Target, Toxin from Hyphomicrobiales (the sequence may be one domain of it): MLVNITGDSLSLHGFEWDELKRSVNVQKHGIDFTDAIRVFEDDRAISVRTYSGSDSVRWVTVGLVDGRLVAVIHAQRNDRTRIISARAARNEEHKVYGPP
Starting binder, a nanobody numbered sequentially along the chain shown: QVQLVESGGGLVQAGGSLRLSCAASGNIFRGYTMGWYRQTPGSQRELVATISSLEGDDAGNTNYVDSVKGRFTISGDNAKNTVYLQMSSLKPEDTAVYYCNLEEYIGKGRKEYNYWGQGTQVTVSS

Here is the predicted structure of the unmutated complex.
């Protein structure tokens, strides 16, 4: 597997992120981006486009990672998906994801 | 099929307040973003505020255009499928037709549906 490092970003098979943000995310939320990207393997995952005040478009994807419901914030950068943050799903996101 | 009904528009003096409501009827899928856009004659519709069914980082499920930050607040009542726009400290430049929008996402955003209300006029006089 090819790992591409460009400045402060690291990407795996079309994913990228800021390595400092990755470290902060583990410290703050206990979720490593390298695990969080498996949210995209959940066929039941729900993605919603959100908008930032800087006119940049972001997505939130909620899905299961190792049996835990996770929310991953990401943006499309060219042909790569940039992971911005990842956290445990909140009560409302559990309701949105719903039962099987 | 989703229908959107706006209410709460009207005429108000500068410095005043209005509360817009947008009620969605029908079955709404779990992944969606609702919002308010506004349009003046001869211009494109512009985003005012959005609220998403999923939260972004640090409870950030809302977004505002810079010109309304601190004056407008978007909120939702999921039990009523209703979104509100509380507008305060209104200025004449806020005069526009305000449209409610609903974007639905199915299958990780692979299929997107987009619904618009008929609009409600907001007029802010000097």

Every structure and every binding outcome below comes from a computation, not from a laboratory measurement.

### Trial 1: Asp57→Pro

Q: Asp57 sits in the binder's CDR2, where its acidic side chain only grazes the target's Ile73 and Ser85. The mutation replaces it with proline, which has no charge. What is the expected effect of Asp57→Pro on binding?

A: It is expected to enhance binding, so this mutant becomes the parent. Pro57 now rests against the target's Ile73. Elsewhere, the backbones of binder Tyr105 and Gly107 gain hydrogen bonds with the backbones of target Ser47 and Ala45, and binder Lys108 settles against target Glu41. A likely reason is that an uncharged, largely nonpolar side chain suits Ile73 better than an acid does.

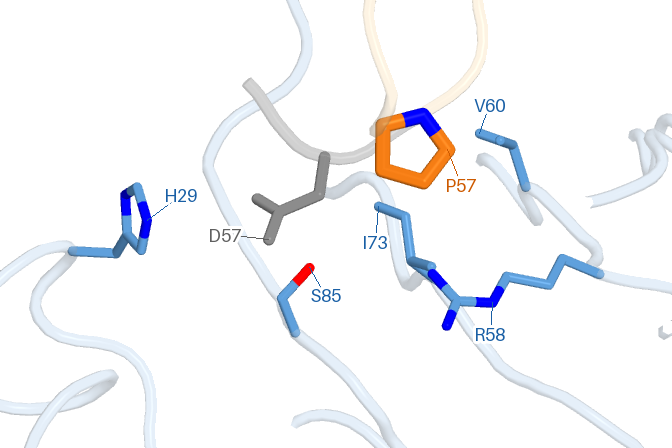
Asp57→Pro, with the old side chain in gray, the new one in orange and the target's His29, Arg58, Val60, Ile73 and Ser85 in blue. Dashes in these pictures mark polar contacts in a single prediction; a bond that most other predictions lack is treated as absent in the text.

### Trial 2: Arg30→Phe

Q: Arg30, in the binder's CDR1, lies against the target's Val96 in the parent. Phenylalanine is also large, but it is aromatic and uncharged. Does the Arg30→Phe mutant bind the target more or less avidly than the parent?

A: Less avidly, and by a wide margin, according to the prediction. The parent stays as it was. The model finds no placement of this mutant that can be trusted, so there are no new contacts to read. The loss of the positive charge may matter here, since a greasy ring should otherwise be at ease beside a valine.

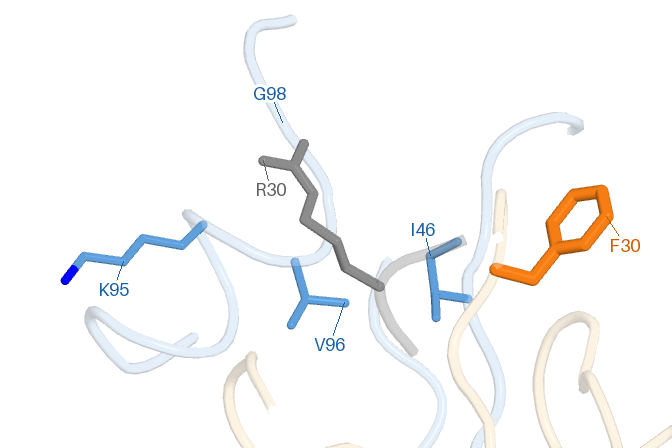
Arg30→Phe, laid onto the parent's pose, near the target's Ile46, Lys95, Val96 and Gly98.

### Trial 3: Gly31→Ser

Q: Next door in CDR1, Gly31 has no side chain at all. It comes just within reach of the target's Ile46, Ser47, Val48 and Val96. Serine adds a small, polar group. Does Gly31→Ser disrupt the binder's association with the target?

A: Yes, association is predicted to be badly disrupted, and the parent is kept. The modelled complex loses its definition, leaving no reliable contacts for Ser31. One plausible reading is that there is little spare room here, so that even a small polar side chain is unwelcome among mostly nonpolar neighbors.

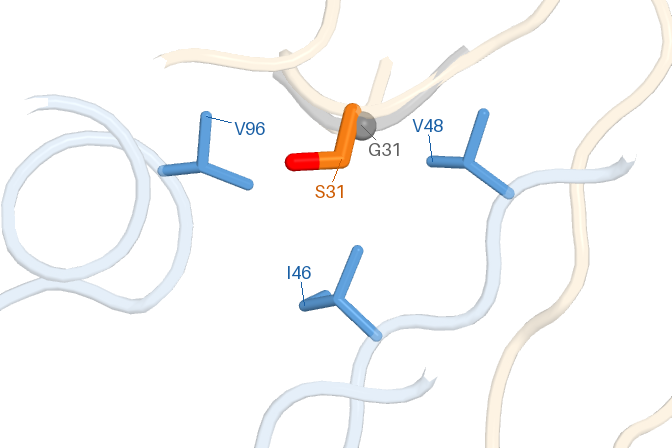
Gly31→Ser, laid onto the parent's pose, near the target's Ile46, Val48 and Val96.

### Trial 4: Arg30→Ile

Q: Back to Arg30 in CDR1, still resting on the target's Val96. Isoleucine is nonpolar like that valine, smaller than arginine, and not aromatic. Would Arg30→Ile tighten or loosen the grip on the target?

A: Loosen it, and severely, in the model's estimate. The parent is unchanged. Once more the prediction offers no dependable pose from which to read contacts. Phenylalanine and isoleucine differ in shape but both lack arginine's charge, which strengthens the inference that the charge matters at this position.

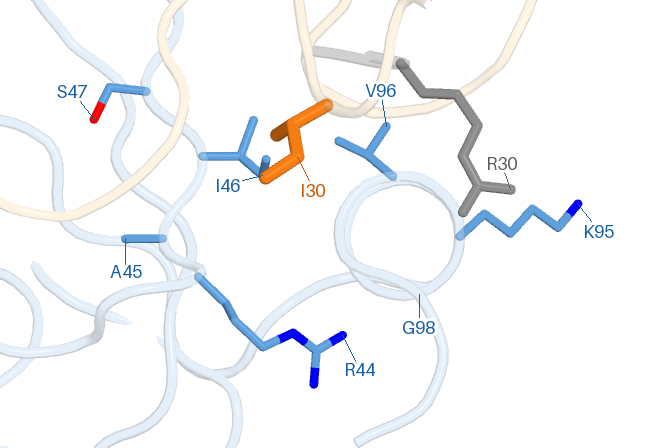
Arg30→Ile, laid onto the parent's pose, near the target's Arg44, Ala45, Ile46, Ser47, Lys95, Val96 and Gly98.

### Trial 5: Ser53→Ala

Q: Ser53, in CDR2, makes only slight contact with the target's Val48. Alanine is nearly the same size but lacks the hydroxyl. What is the expected effect of Ser53→Ala on binding?

A: It is expected to diminish binding, and strongly, so the parent carries on. The model cannot place the mutant with confidence. The contacts do not explain so large a drop: the parent shows no hydrogen bond from Ser53 to the target that alanine would remove.

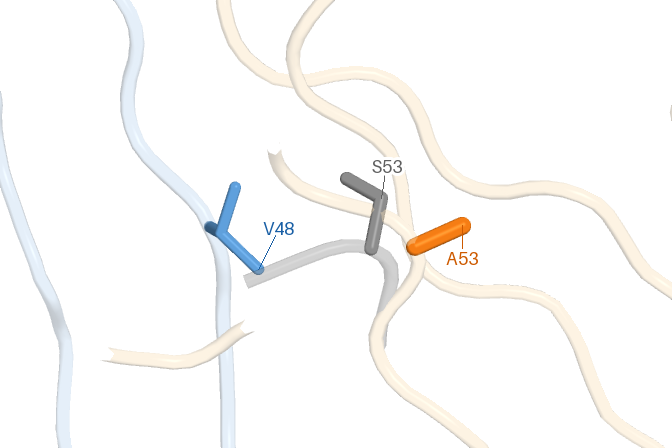
Ser53→Ala, laid onto the parent's pose, near the target's Val48.

### Trial 6: Thr50→Asp

Q: The binder's Thr50, in CDR2, lightly touches the target's Tyr51. Aspartate is similar in size but negatively charged, and the target's Arg49 is nearby. Does the Thr50→Asp mutant bind more or less avidly than the parent?

A: Less avidly, the prediction says, and the parent stays. Asp50 does form a salt bridge with target Arg49. However, binder Tyr105 loses its hydrogen bond to that same arginine, and binder Arg110 no longer lies against target Trp59. Perhaps the new charge competes for Arg49 and gains less than it costs.

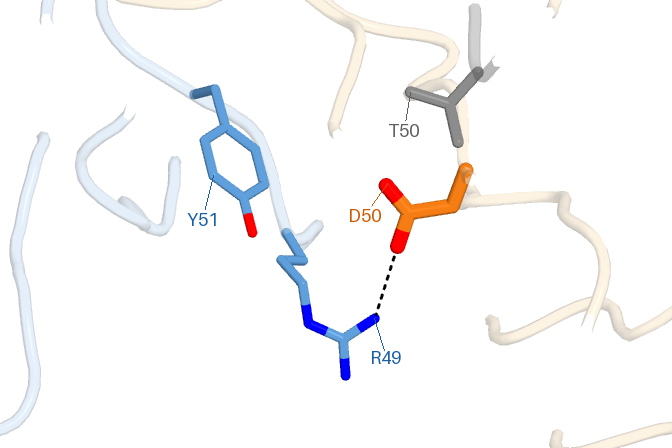
Thr50→Asp, with the target's Arg49 and Tyr51.

### Trial 7: Pro57→Gln

Q: Pro57, the CDR2 residue introduced in the first trial, rests on the target's Ile73. Glutamine is longer and polar, though uncharged. Does Pro57→Gln disrupt the binder's association with the target?

A: Yes, some disruption is predicted, and Pro57 remains in the parent. Gln57 keeps the contact with target Ile73 and even adds a hydrogen bond to target Ser85, yet the mutant ranks worse. It may be that a polar side chain beside Ile73 costs more than the extra hydrogen bond returns.

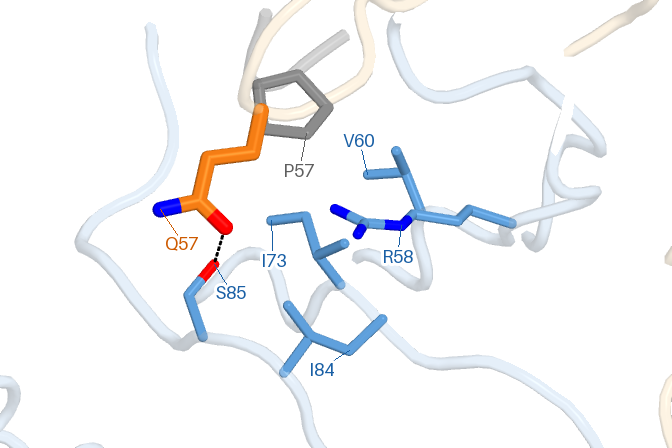
Pro57→Gln, with the target's Arg58, Val60, Ile73, Ile84 and Ser85.

### Trial 8: Tyr105→Trp

Q: Tyr105, in CDR3, is one of the parent's busiest residues. It lies against the target's Ser47, Arg49 and Trp59, hydrogen-bonds to Arg49, and pairs backbone to backbone with Ser47. Tryptophan is aromatic too, but bulkier. Would Tyr105→Trp tighten or loosen the grip on the target?

A: Loosen it, by a large predicted margin, and the parent is retained. No trustworthy arrangement of the mutant emerges, so the fate of each contact is unknown. The likeliest reason is size: the larger ring system may not fit where tyrosine does.

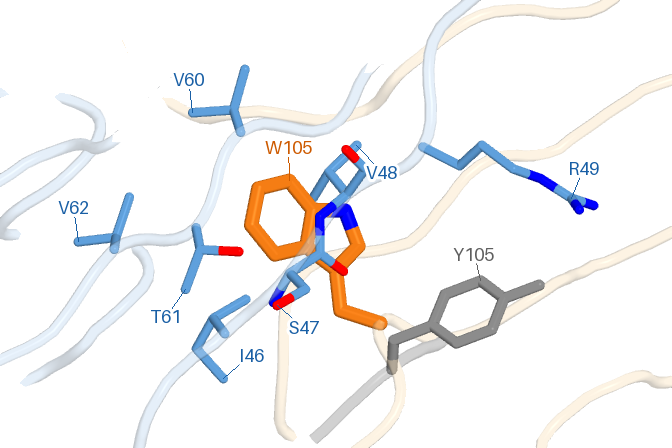
Tyr105→Trp, laid onto the parent's pose, near the target's Ile46, Ser47, Val48, Arg49, Val60, Thr61 and Val62.

### Trial 9: Tyr105→Phe

Q: At the same CDR3 position, phenylalanine keeps the ring of Tyr105 but drops the hydroxyl, and with it the side chain's hydrogen bond to the target's Arg49. What is the expected effect of Tyr105→Phe on binding?

A: It is expected to enhance binding, and this mutant is the new parent. Phe105 still lies against target Ser47, Arg49 and Trp59 and keeps its backbone pairing with Ser47. The hydrogen bond to Arg49 is gone, as is one from binder Ser52 to Arg49's backbone. Presumably the ring does most of the work, and the polar hydroxyl is better left out.

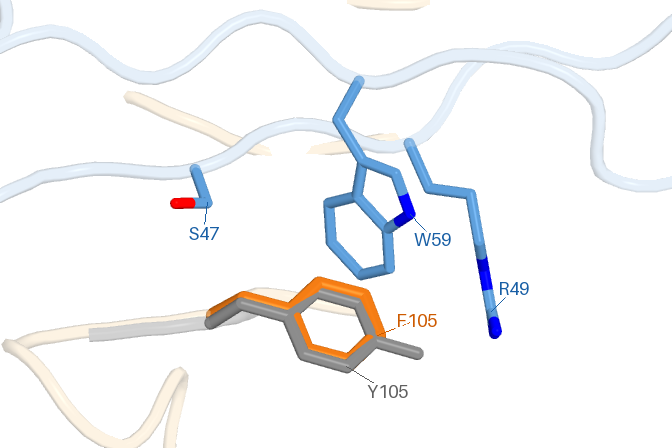
Tyr105→Phe, with the target's Ser47, Arg49 and Trp59.

### Trial 10: Arg110→Lys

Q: Arg110, near the end of CDR3, lies against the target's Ser47 and Trp59. Lysine carries the same positive charge on a differently shaped side chain. Does the Arg110→Lys mutant bind more or less avidly than the parent?

A: Less avidly, by prediction, so Arg110 stays. Lys110 leaves both Ser47 and Trp59 and only brushes the target's Asp43. Charge alone therefore seems insufficient here; arginine's larger, flatter end group probably makes the better partner for Trp59.

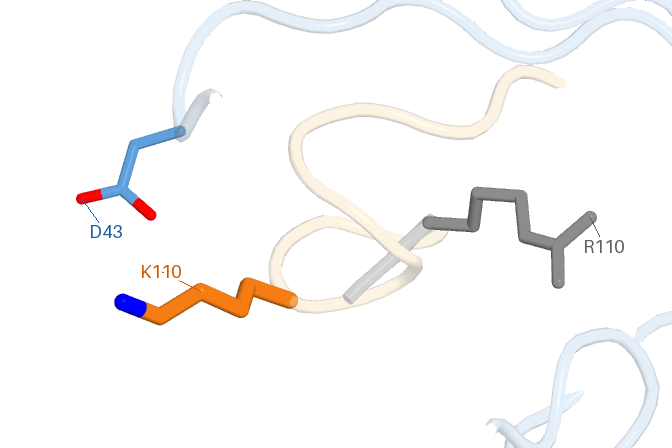
Arg110→Lys, with the old binder laid onto the new pose, near the target's Asp43.

### Trial 11: Glu103→Asp

Q: Glu103, in CDR3, forms a salt bridge with the target's Arg49 and a hydrogen bond to Tyr51. Aspartate has the same charge on a shorter side chain. Does Glu103→Asp disrupt the binder's association with the target?

A: Yes, heavy disruption is predicted, and the parent stands. Asp103 keeps the salt bridge but loses the hydrogen bond to target Tyr51. Binder Ser52 regains its bond to Arg49's backbone and Leu54 reaches target Val60, while binder Leu47, Asn63 and Val65 lose contacts with target Gly53 and Ser54. The shorter side chain probably cannot serve both Arg49 and Tyr51.

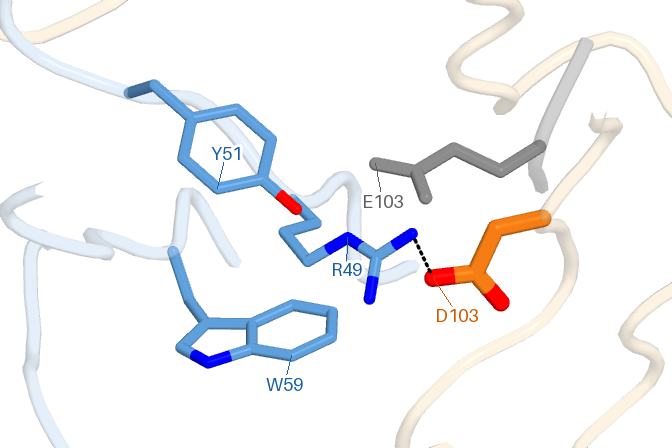
Glu103→Asp, with the target's Arg49, Tyr51 and Trp59.

### Trial 12: Arg30→Lys

Q: Arg30 in CDR1 still lies against the target's Val96. Unlike the two earlier replacements, lysine keeps the positive charge. Would Arg30→Lys tighten or loosen the grip on the target?

A: Loosen it, the model suggests, though less drastically than phenylalanine or isoleucine did. The parent is unchanged. Lys30 moves onto target Ile46, and binder Leu54 also loses its contact with Val96. Keeping the charge may soften the loss, but it does not replace arginine.

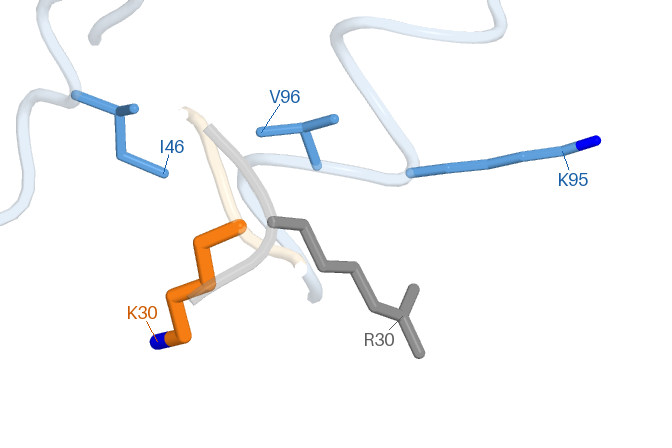
Arg30→Lys, with the target's Ile46, Lys95 and Val96.

### Trial 13: Lys108→Leu

Q: Lys108, in CDR3, faces an acidic patch: it lies along the target's Glu41 and Asp43 and forms a salt bridge with Asp43. Leucine is nonpolar and uncharged. What is the expected effect of Lys108→Leu on binding?

A: It is expected to diminish binding greatly, and Lys108 is kept. Leu108 turns to target Phe40 and Ala45 instead. Binder Asn63 and Val65 lose their contacts with target Gly53, and Arg110 loses Ser47. The simplest inference is that nonpolar contact does not repay the lost attraction to the acids.

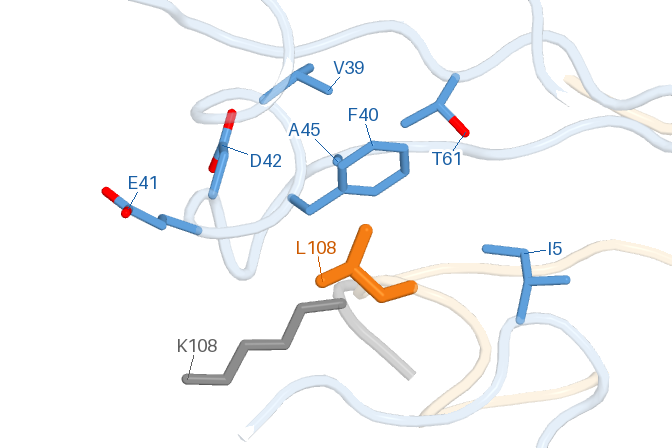
Lys108→Leu, with the target's Ile5, Val39, Phe40, Glu41, Asp42, Ala45 and Thr61.

### Trial 14: Ser53→Thr

Q: Ser53 in CDR2 still has only its slight contact with the target's Val48. Threonine retains the hydroxyl that alanine lacked and adds a methyl group. Does the Ser53→Thr mutant bind more or less avidly than the parent?

A: Far less avidly, in the prediction, and the parent remains. The model again commits to no clear binding arrangement. Removing the hydroxyl and adding a methyl both fail on paper, so the position looks exacting, but the contacts do not reveal why.

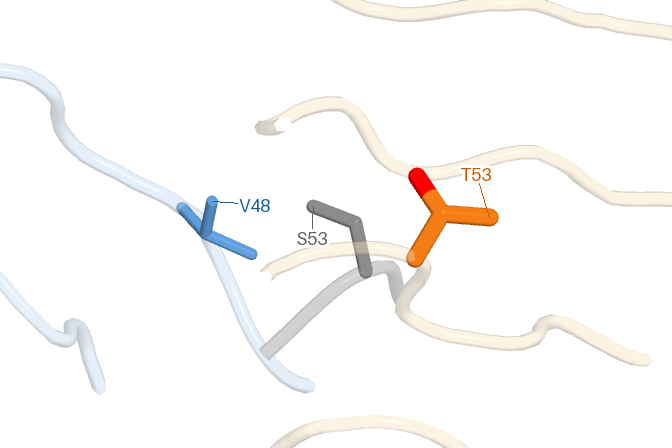
Ser53→Thr, laid onto the parent's pose, near the target's Val48.

### Trial 15: Ser52→Tyr

Q: Ser52, also in CDR2, just meets the target's Val48 and Arg49. Tyrosine is far larger and could reach more of the surface. Does Ser52→Tyr disrupt the binder's association with the target?

A: Yes, and severely, by the model's reckoning; the parent is kept. Tyr52 gains plenty: contact with target Val48, Thr50 and Val60, and a hydrogen bond to Glu93. But the whole pose shifts. Binder Leu47, Thr50 and Leu54 lose contacts with target Ser54, Tyr51 and Val48, respectively, despite new contacts from binder Thr50, Asn63 and Glu103. The bulk of the ring probably forces the shift.

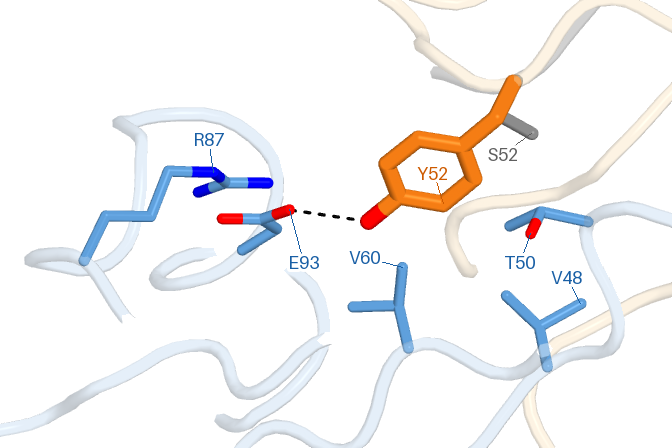
Ser52→Tyr, with the old binder laid onto the new pose, near the target's Val48, Thr50, Val60, Arg87 and Glu93.

### Trial 16: Glu104→Met

Q: Glu104, in CDR3, has no lasting contact with the target. Methionine swaps its negative charge for a nonpolar side chain. Would Glu104→Met tighten or loosen the grip on the target?

A: Tighten it, the prediction says, and the mutant becomes the parent. Met104 makes no lasting contact with the target either. Elsewhere, binder Arg110 gains contact with target His74, while binder Thr33 loses a hydrogen bond to Arg49's backbone. These small changes do not clearly explain the gain.

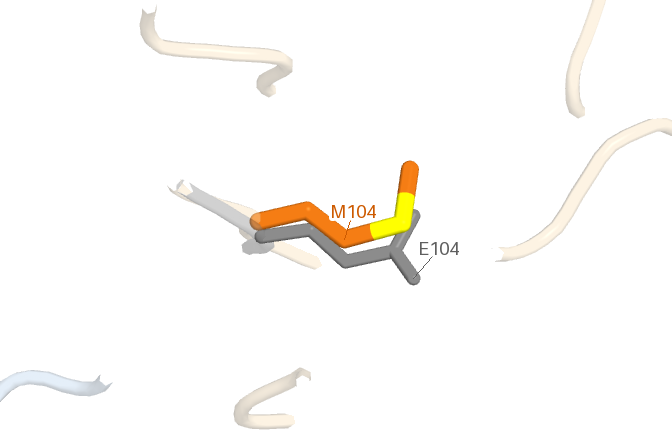
Glu104→Met, where no target residue is close enough to be drawn.

### The final design

The best design overall carries Asp57→Pro, Tyr105→Phe and Glu104→Met: QVQLVESGGGLVQAGGSLRLSCAASGNIFRGYTMGWYRQTPGSQRELVATISSLEGPDAGNTNYVDSVKGRFTISGDNAKNTVYLQMSSLKPEDTAVYYCNLEMFIGKGRKEYNYWGQGTQVTVSS

It is predicted to bind far better than the starting binder, though its modelled interface earns only moderate confidence.

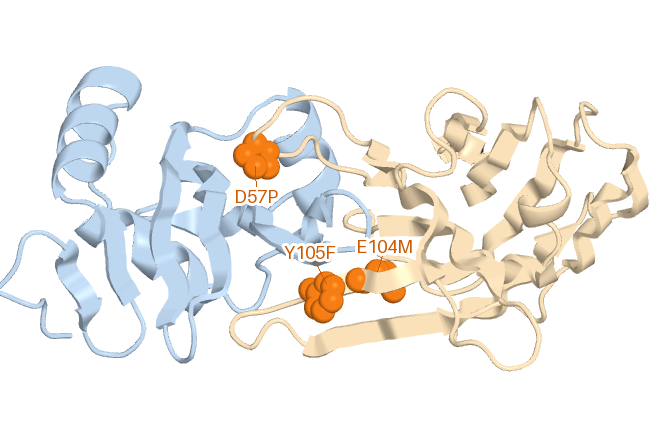
The whole final complex, with the target in pale blue, the binder in pale orange and the side chains that differ from the start as orange spheres.

### What this target wants from a binder

The predictions favor a CDR3 that combines charge with one well-sized aromatic ring. Position 103 wants glutamate, long enough to reach both Arg49 and Tyr51 on the target. Position 105 wants phenylalanine: tyrosine ranks lower and tryptophan appears too big. Position 108 wants a positive charge near the target's Glu41 and Asp43, and position 110 wants arginine itself, lying against Trp59. Position 104 favors methionine over glutamate, for reasons the contacts leave open.

In CDR1, arginine is the best of the four residues tried at position 30; lysine costs less than the uncharged replacements. Glycine is favored at 31. In CDR2, proline at 57 suits Ile73 better than aspartate or glutamine, and serine is favored at 52 and 53. Leu54, against Val48, Glu93 and Val96, and Glu55, paired with Arg90, also appear to carry the interface, but neither was varied.

What to avoid, on these predictions, is bulk at 31, 52 or 105, an acid at 50, and the loss of positive charge at 30 or 108. Nor is a new contact a gain in itself: aspartate at 50, glutamine at 57 and tyrosine at 52 each add a bond to the target, and each is predicted to bind worse.